# Fitting a nanobody to a bacterial MOSC domain-containing protein

How does a binder grip a surface where greasy side chains, charged groups and the backbone of a strand lie side by side? Each calls for a different partner, and a few loops must supply them all. That is the problem posed by our target, a bacterial MOSC domain-containing protein. Every structure, gain, loss and tie here is computed rather than measured.

Target sequence: MAKMAFNMVFTKHPNGTYEPSRKVKLGKELSGPGKYFSHSNYFGPINIADLSGCEIEAVEEGDTLVIKEFS

Starting nanobody: QVQLQESGGGLVQAGGSLRLSCAASGSSISDYYMGWYRQAPGKQRELVAVISDDLRVYADSVKGRFTISRDNAKNTVYLQMDSLRPEDTAVYYCNAIDIENPDVQYWGQGTQVTVSS

Predicted complex (target, then binder):
Amino acid sequence: MAKMAFNMVFTKHPNGTYEPSRKVKLGKELSGPGKYFSHSNYFGPINIADLSGCEIEAVEEGDTLVIKEFS
Amino acid sequence: QVQLQESGGGLVQAGGSLRLSCAASGSSISDYYMGWYRQAPGKQRELVAVISDDLRVYADSVKGRFTISRDNAKNTVYLQMDSLRPEDTAVYYCNAIDIENPDVQYWGQGTQVTVSS
């Protein structure tokens, strides 16, 4: 399990959206580069745009970063 | 379908603790992302914490002070609230989001938490 800053996993774009920098899993939901999240566009159960001040705890499973905690 | 009933709210002095409970019926909590949200007067409802088998989330404003947990045998989710501040005063709502269909959500009626200075 590794701790990392939110912006190491999600890139903020000038239009205010967030894009995963790599393949990610949150709960049962998969995402990755090319997907854009906003305050109106949830990643599974979570509006990750509201969590940009958090740290992320995650584990590597193959090519996918499996997110276990925002805090 | 799941029905949610919160309990444990009340009046507490700043620095104190409360434990909220959310008893679920009709379905197993293991099928849902279970969570706590809160709404203070004049403010939008905001996320407090979420738990599932694979995920735990805390809002930045509560990290280190609040702990979400669950007891699958009792079909109940808890929010342990320590080091309470007046800013934590709100109605706290239990929430269940269907893991297989996240657009489907269920809400409890809410429980009032009031933190006096």

Numbering runs sequentially along each chain, without an antibody scheme. At the start, the binder's CDR2 loop pairs its backbone with target K68 and F70, while CDR1 and CDR3 reach target K28 and P45. Each step modifies the best design so far, the working design.

1. We begin with R56N/V57Y in CDR2. R56 makes backbone hydrogen bonds with target K68 and F70, and V57 rests against target I46, L51 and F70. If these substitutions were made, binding would probably be severely compromised. No reliable pose emerges, perhaps because tyrosine is too large for valine's hydrophobic niche.

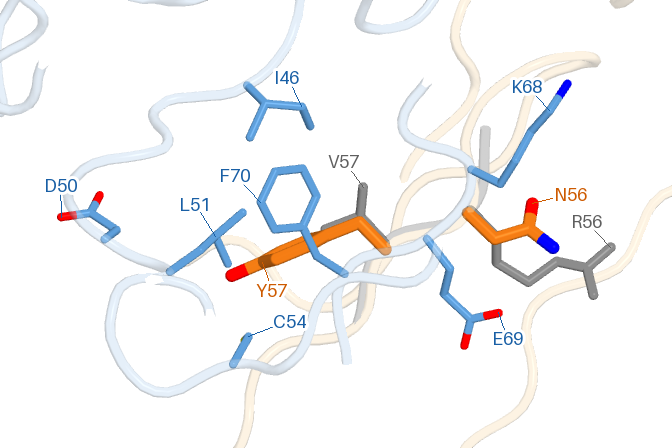
R56N/V57Y near target I46, L51, K68 and F70, with old side chains gray, new ones orange and target residues blue. The close-ups each come from a single predicted structure, whose polar contacts are dashed; only those that persist from model to model count as bonds in the text.

2. Next is D54K/I97Y/I99T. D54 in CDR2 forms a salt bridge with target K28, while I97 and I99 in CDR3 touch target P45 and K28, respectively. Predicted binding afterward is far weaker, with no dependable placement. Setting lysine against lysine may cause repulsion, though three simultaneous changes obscure the cause.

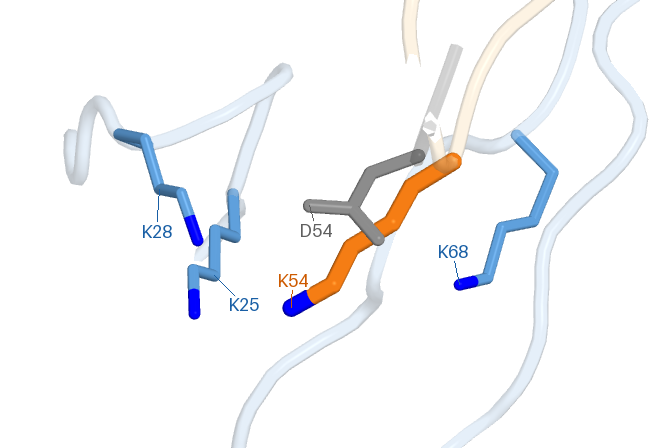
D54K with target K25, K28 and K68.

3. V57I adds one carbon to the valine lying against target I46, L51 and F70. Applied to this binder, it is predicted to be highly detrimental. The pose becomes uncertain, which suggests that this niche has very little spare room.

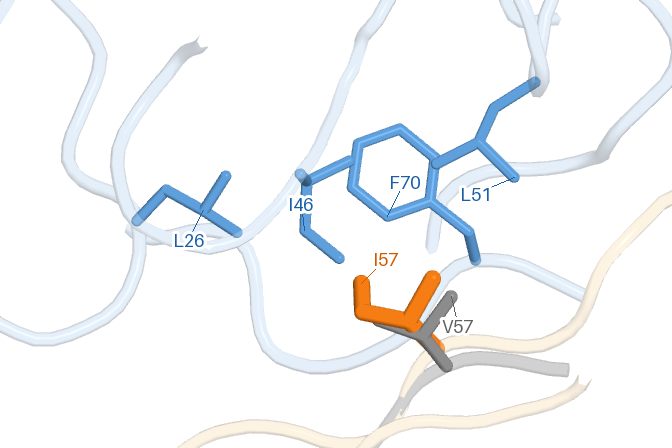
V57I among target L26, I46, L51 and F70.

4. Now consider Y33D/D54N/R56I. Y33 in CDR1 touches target G27 and P45 and hydrogen-bonds to the backbone of target K28. D54 pairs with that lysine's charge, and R56 with the target strand. The prediction is greatly weakened binding, without a trustworthy pose. Giving up both a ring and a salt bridge may contribute.

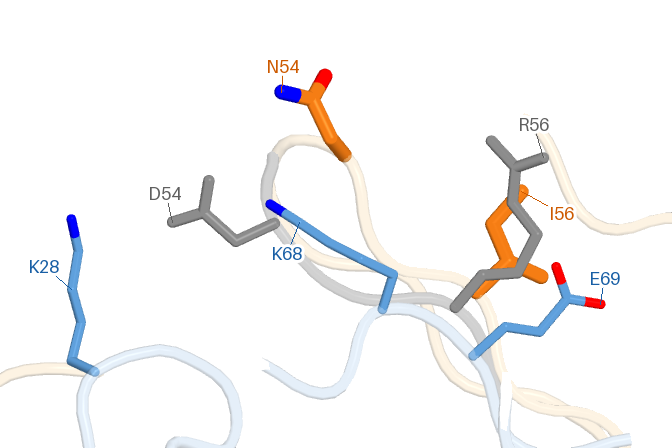
D54N/R56I beside target K28, K68 and E69.

5. Y58H changes a CDR2 residue whose backbone bonds to target F70. The binder with it is expected to underperform the working design. H58 loses that bond and only grazes target L51, C54 and F70, while framework residues D60 and K63 gain hydrogen bonds to target G53. Those gains apparently cannot offset the disturbed strand pairing.

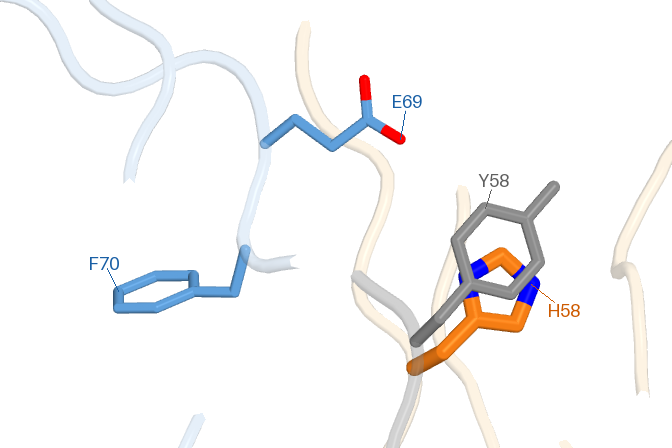
Y58H beside target E69 and F70.

6. Through L55M/R56Q/I99E, we alter L55 in CDR2, which touches target L26, along with the strand-pairing R56 and I99, which leans on target K28. Computed affinity falls sharply. With no credible pose, contacts cannot tell us why.

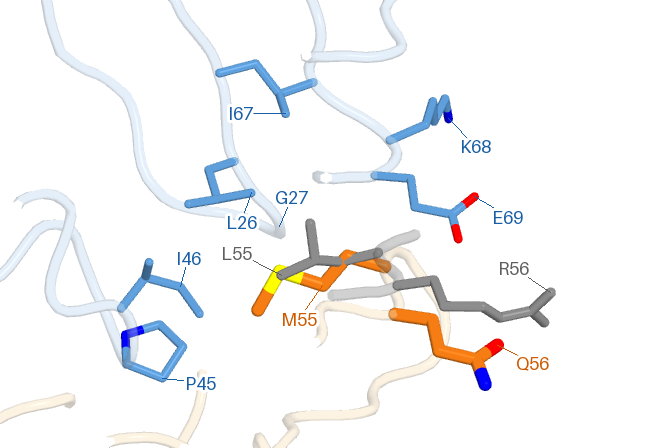
L55M/R56Q near target L26, I67, K68 and E69.

7. R56H/I97F places rings where the binder meets the target strand and target P45. If this pair were introduced, binding would probably suffer greatly. F97 reaches target Y42, G44 and P45, and framework residues Y37 and L47 gain contacts. H56, however, keeps the backbone bond to target K68 and loses the one to F70. Extra packing seems a poor exchange for strand pairing.

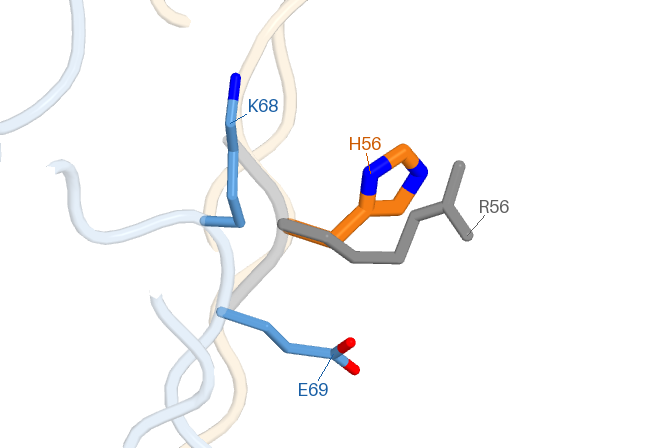
R56H with target K68 and E69.

8. Y58L replaces the tyrosine whose backbone pairs with target F70. Modelled binding after this substitution is stronger, and it becomes the working design. L58 preserves the backbone bond, and binder K63 gains a salt bridge with target E55. A smaller, aliphatic side chain may let the neighboring framework settle more favorably.

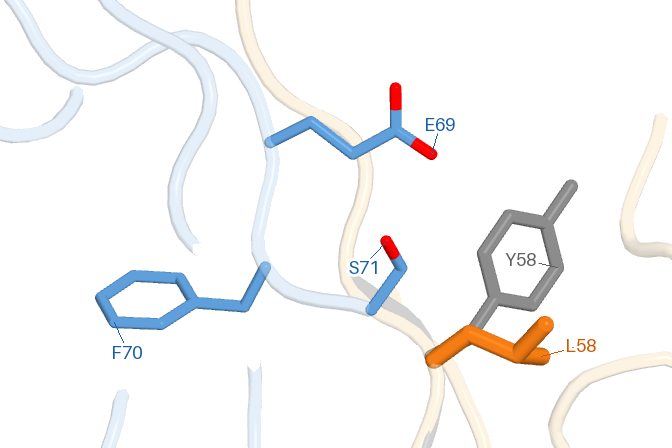
Y58L beside target E69, F70 and S71.

9. Next comes Y33M/L55W/R56M. Y33 meets target G27, K28 and P45, L55 meets target L26, and the strand-pairing R56 now also touches target E69. Applied together, these substitutions are predicted to be very damaging. No convincing pose remains. Tryptophan may crowd the interface, but its effect is not isolated.

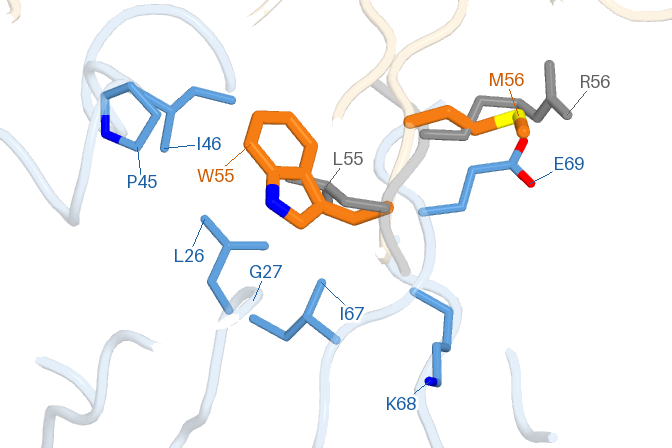
L55W/R56M near target L26, G27, K68 and E69.

10. R56K/V57M keeps a positive charge beside target E69 and lengthens the side chain facing target I46, L51 and F70. The computed verdict is much weaker binding, with the placement unresolved. Crowding at binder position 57 would fit the earlier tyrosine and isoleucine results.

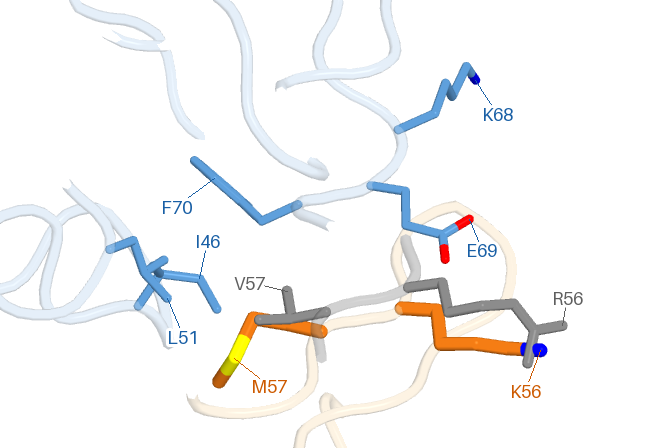
R56K/V57M with target I46, L51, E69 and F70.

11. V50Y enlarges a CDR2 residue resting on target I46. This binder is predicted to underperform the working design. Y50 still touches target I46, so the contacts leave the decline unexplained.

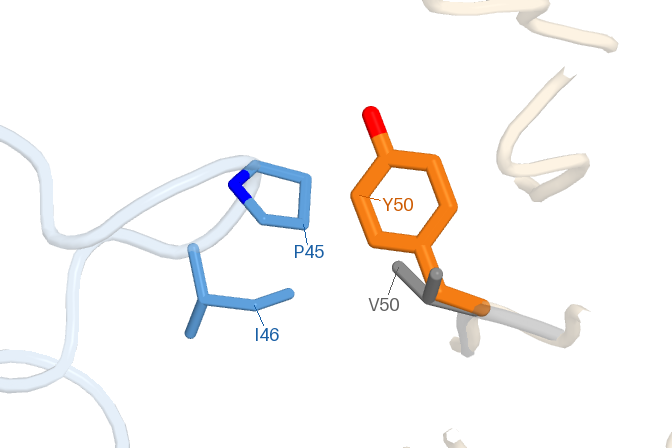
V50Y beside target P45 and I46.

12. Through I97M/P102L, we modify CDR3, where I97 touches target P45 and P102 has no consistent partner. Predicted affinity rises, and both substitutions carry forward. M97 stays on target P45, while L102 reaches target E29 and G44. The added packing is a plausible reason, although neither substitution is tested alone.

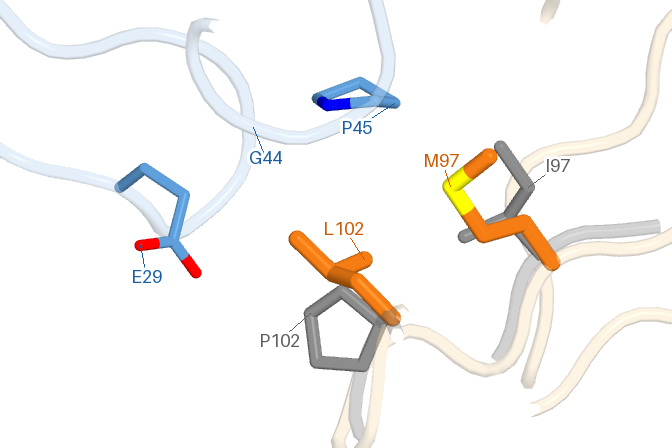
I97M/P102L with target E29, G44 and P45.

13. Now take R56Y/L58I/M97I. R56 and L58 pair with the target strand, R56 also touches target E69, and M97 meets target P45. If these changes were made, binding would probably improve, so this becomes the working design. Y56 keeps arginine's contacts, I58 adds packing against target S71, and binder L47 meets target L51. Meanwhile I97 only brushes target P45, Y33 lets go of target G27 and K28, and V50 eases off target I46. A better fit along the strand may outweigh those losses, but no single substitution can take the credit.

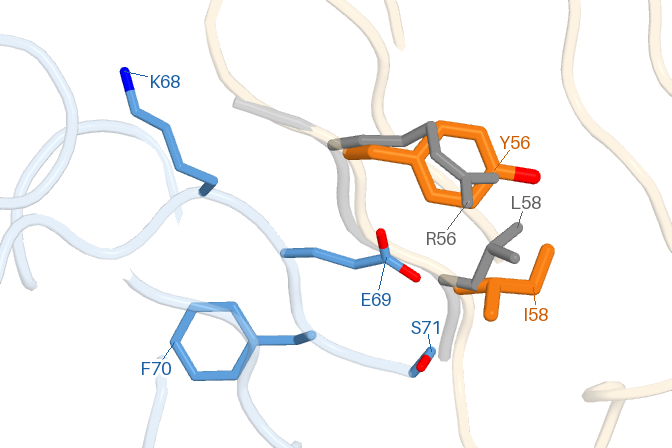
R56Y/L58I along target K68, E69, F70 and S71.

14. Y56I/V57L changes the tyrosine lying along target K68, E69 and F70, and the valine touching target L51 and F70. Expected binding afterward is far weaker, and the pose is unreliable. Once again, enlarging binder position 57 is a likely contributor.

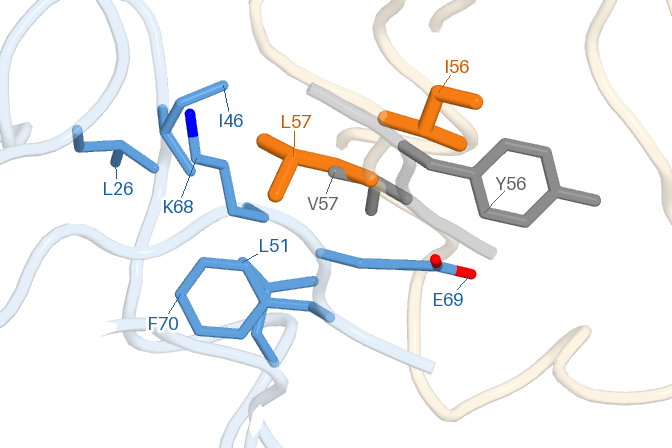
Y56I/V57L near target L51, K68, E69 and F70.

15. Consider D54N/Y56V/I58V. D54 now only skims target G27, I67 and K68, while Y56 and I58 pair with the strand and touch target E69 and S71, respectively. Applied here, the set is predicted to be strongly detrimental. N54 remains marginal, the backbone bonds survive, and binder Y33 and V57 regain earlier contacts. But V58 loses target S71, L47 leaves target L51, and K63 loses its bridge to target E55. Backbone pairing alone appears insufficient.

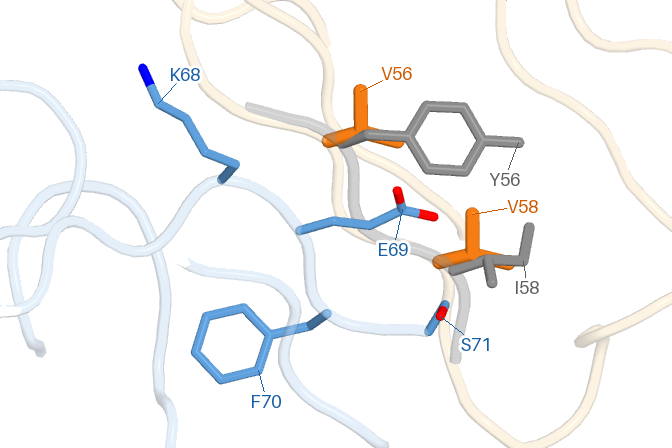
Y56V/I58V along target K68, E69, F70 and S71.

16. V50T introduces a hydroxyl where valine now hardly reaches target I46. The prediction is essentially unchanged binding, and the working design keeps valine. T50 makes equally faint contact, so a similarly sized residue probably matters little here.

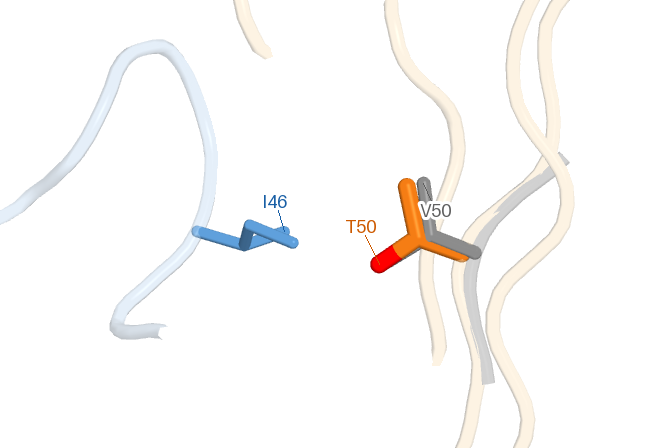
V50T beside target I46.

17. I58Y restores tyrosine where isoleucine bonds to the backbone of target F70 and touches target S71. This binder is expected to fall short of the working design. Y58 keeps both contacts and adds target E69, and binder Y33 and V50 recover earlier contacts. Yet the framework loses packing against target L51 and G53, plus a hydrogen bond to target S71. As step 8 suggests, a ring here may hinder the framework's approach.

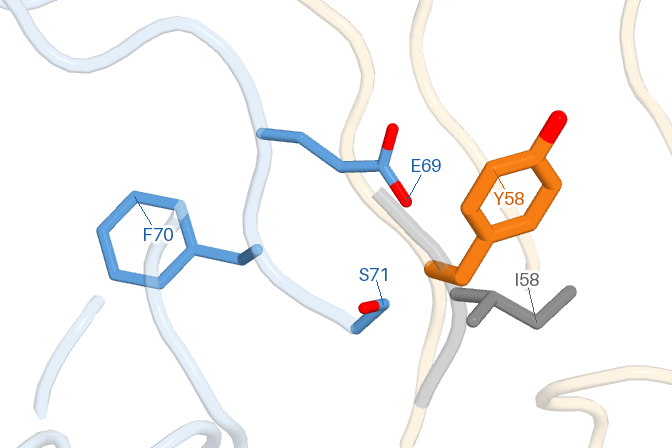
I58Y beside target E69, F70 and S71.

The best design overall comes from step 13 and differs from the start by R56Y/Y58I/P102L. Its predicted binding is far better than the starting nanobody's, and its interface is modelled with confidence.

Final sequence: QVQLQESGGGLVQAGGSLRLSCAASGSSISDYYMGWYRQAPGKQRELVAVISDDLYVIADSVKGRFTISRDNAKNTVYLQMDSLRPEDTAVYYCNAIDIENLDVQYWGQGTQVTVSS

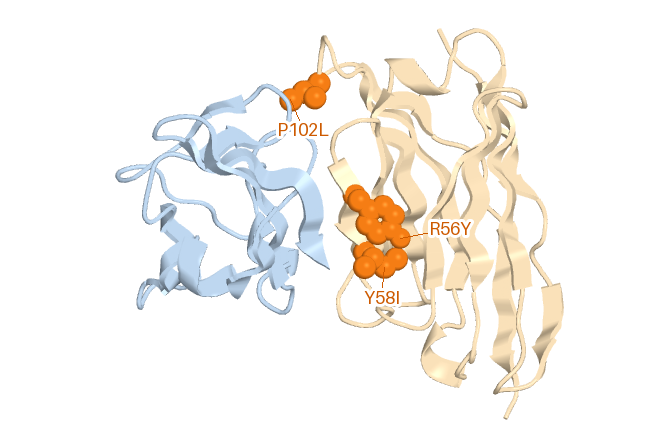
The final complex, with the target pale blue, the binder pale orange and side chains that differ from the start as orange spheres.

So what does this target want? The predictions favor a CDR2 whose backbone at positions 56 and 58 pairs with target K68 and F70. Between them, they favor valine at 57, against target L51 and F70. At binder position 58, leucine and isoleucine each do better than tyrosine, and histidine does worse. Tyrosine at 56, against target E69, and leucine at 102, against target E29 and G44, both belong to favored combinations, though neither is tested alone.

Around that core, the favored design keeps hydrophobic contacts from L55 to target L26 and from Y33 to target P45. It also matches charges, binder K63 with target E55 and binder E100 with target K28. The predictions argue against enlarging binder position 57, placing tyrosine at 50, or gaining contacts elsewhere at the expense of the strand pairing and the framework contacts beside it.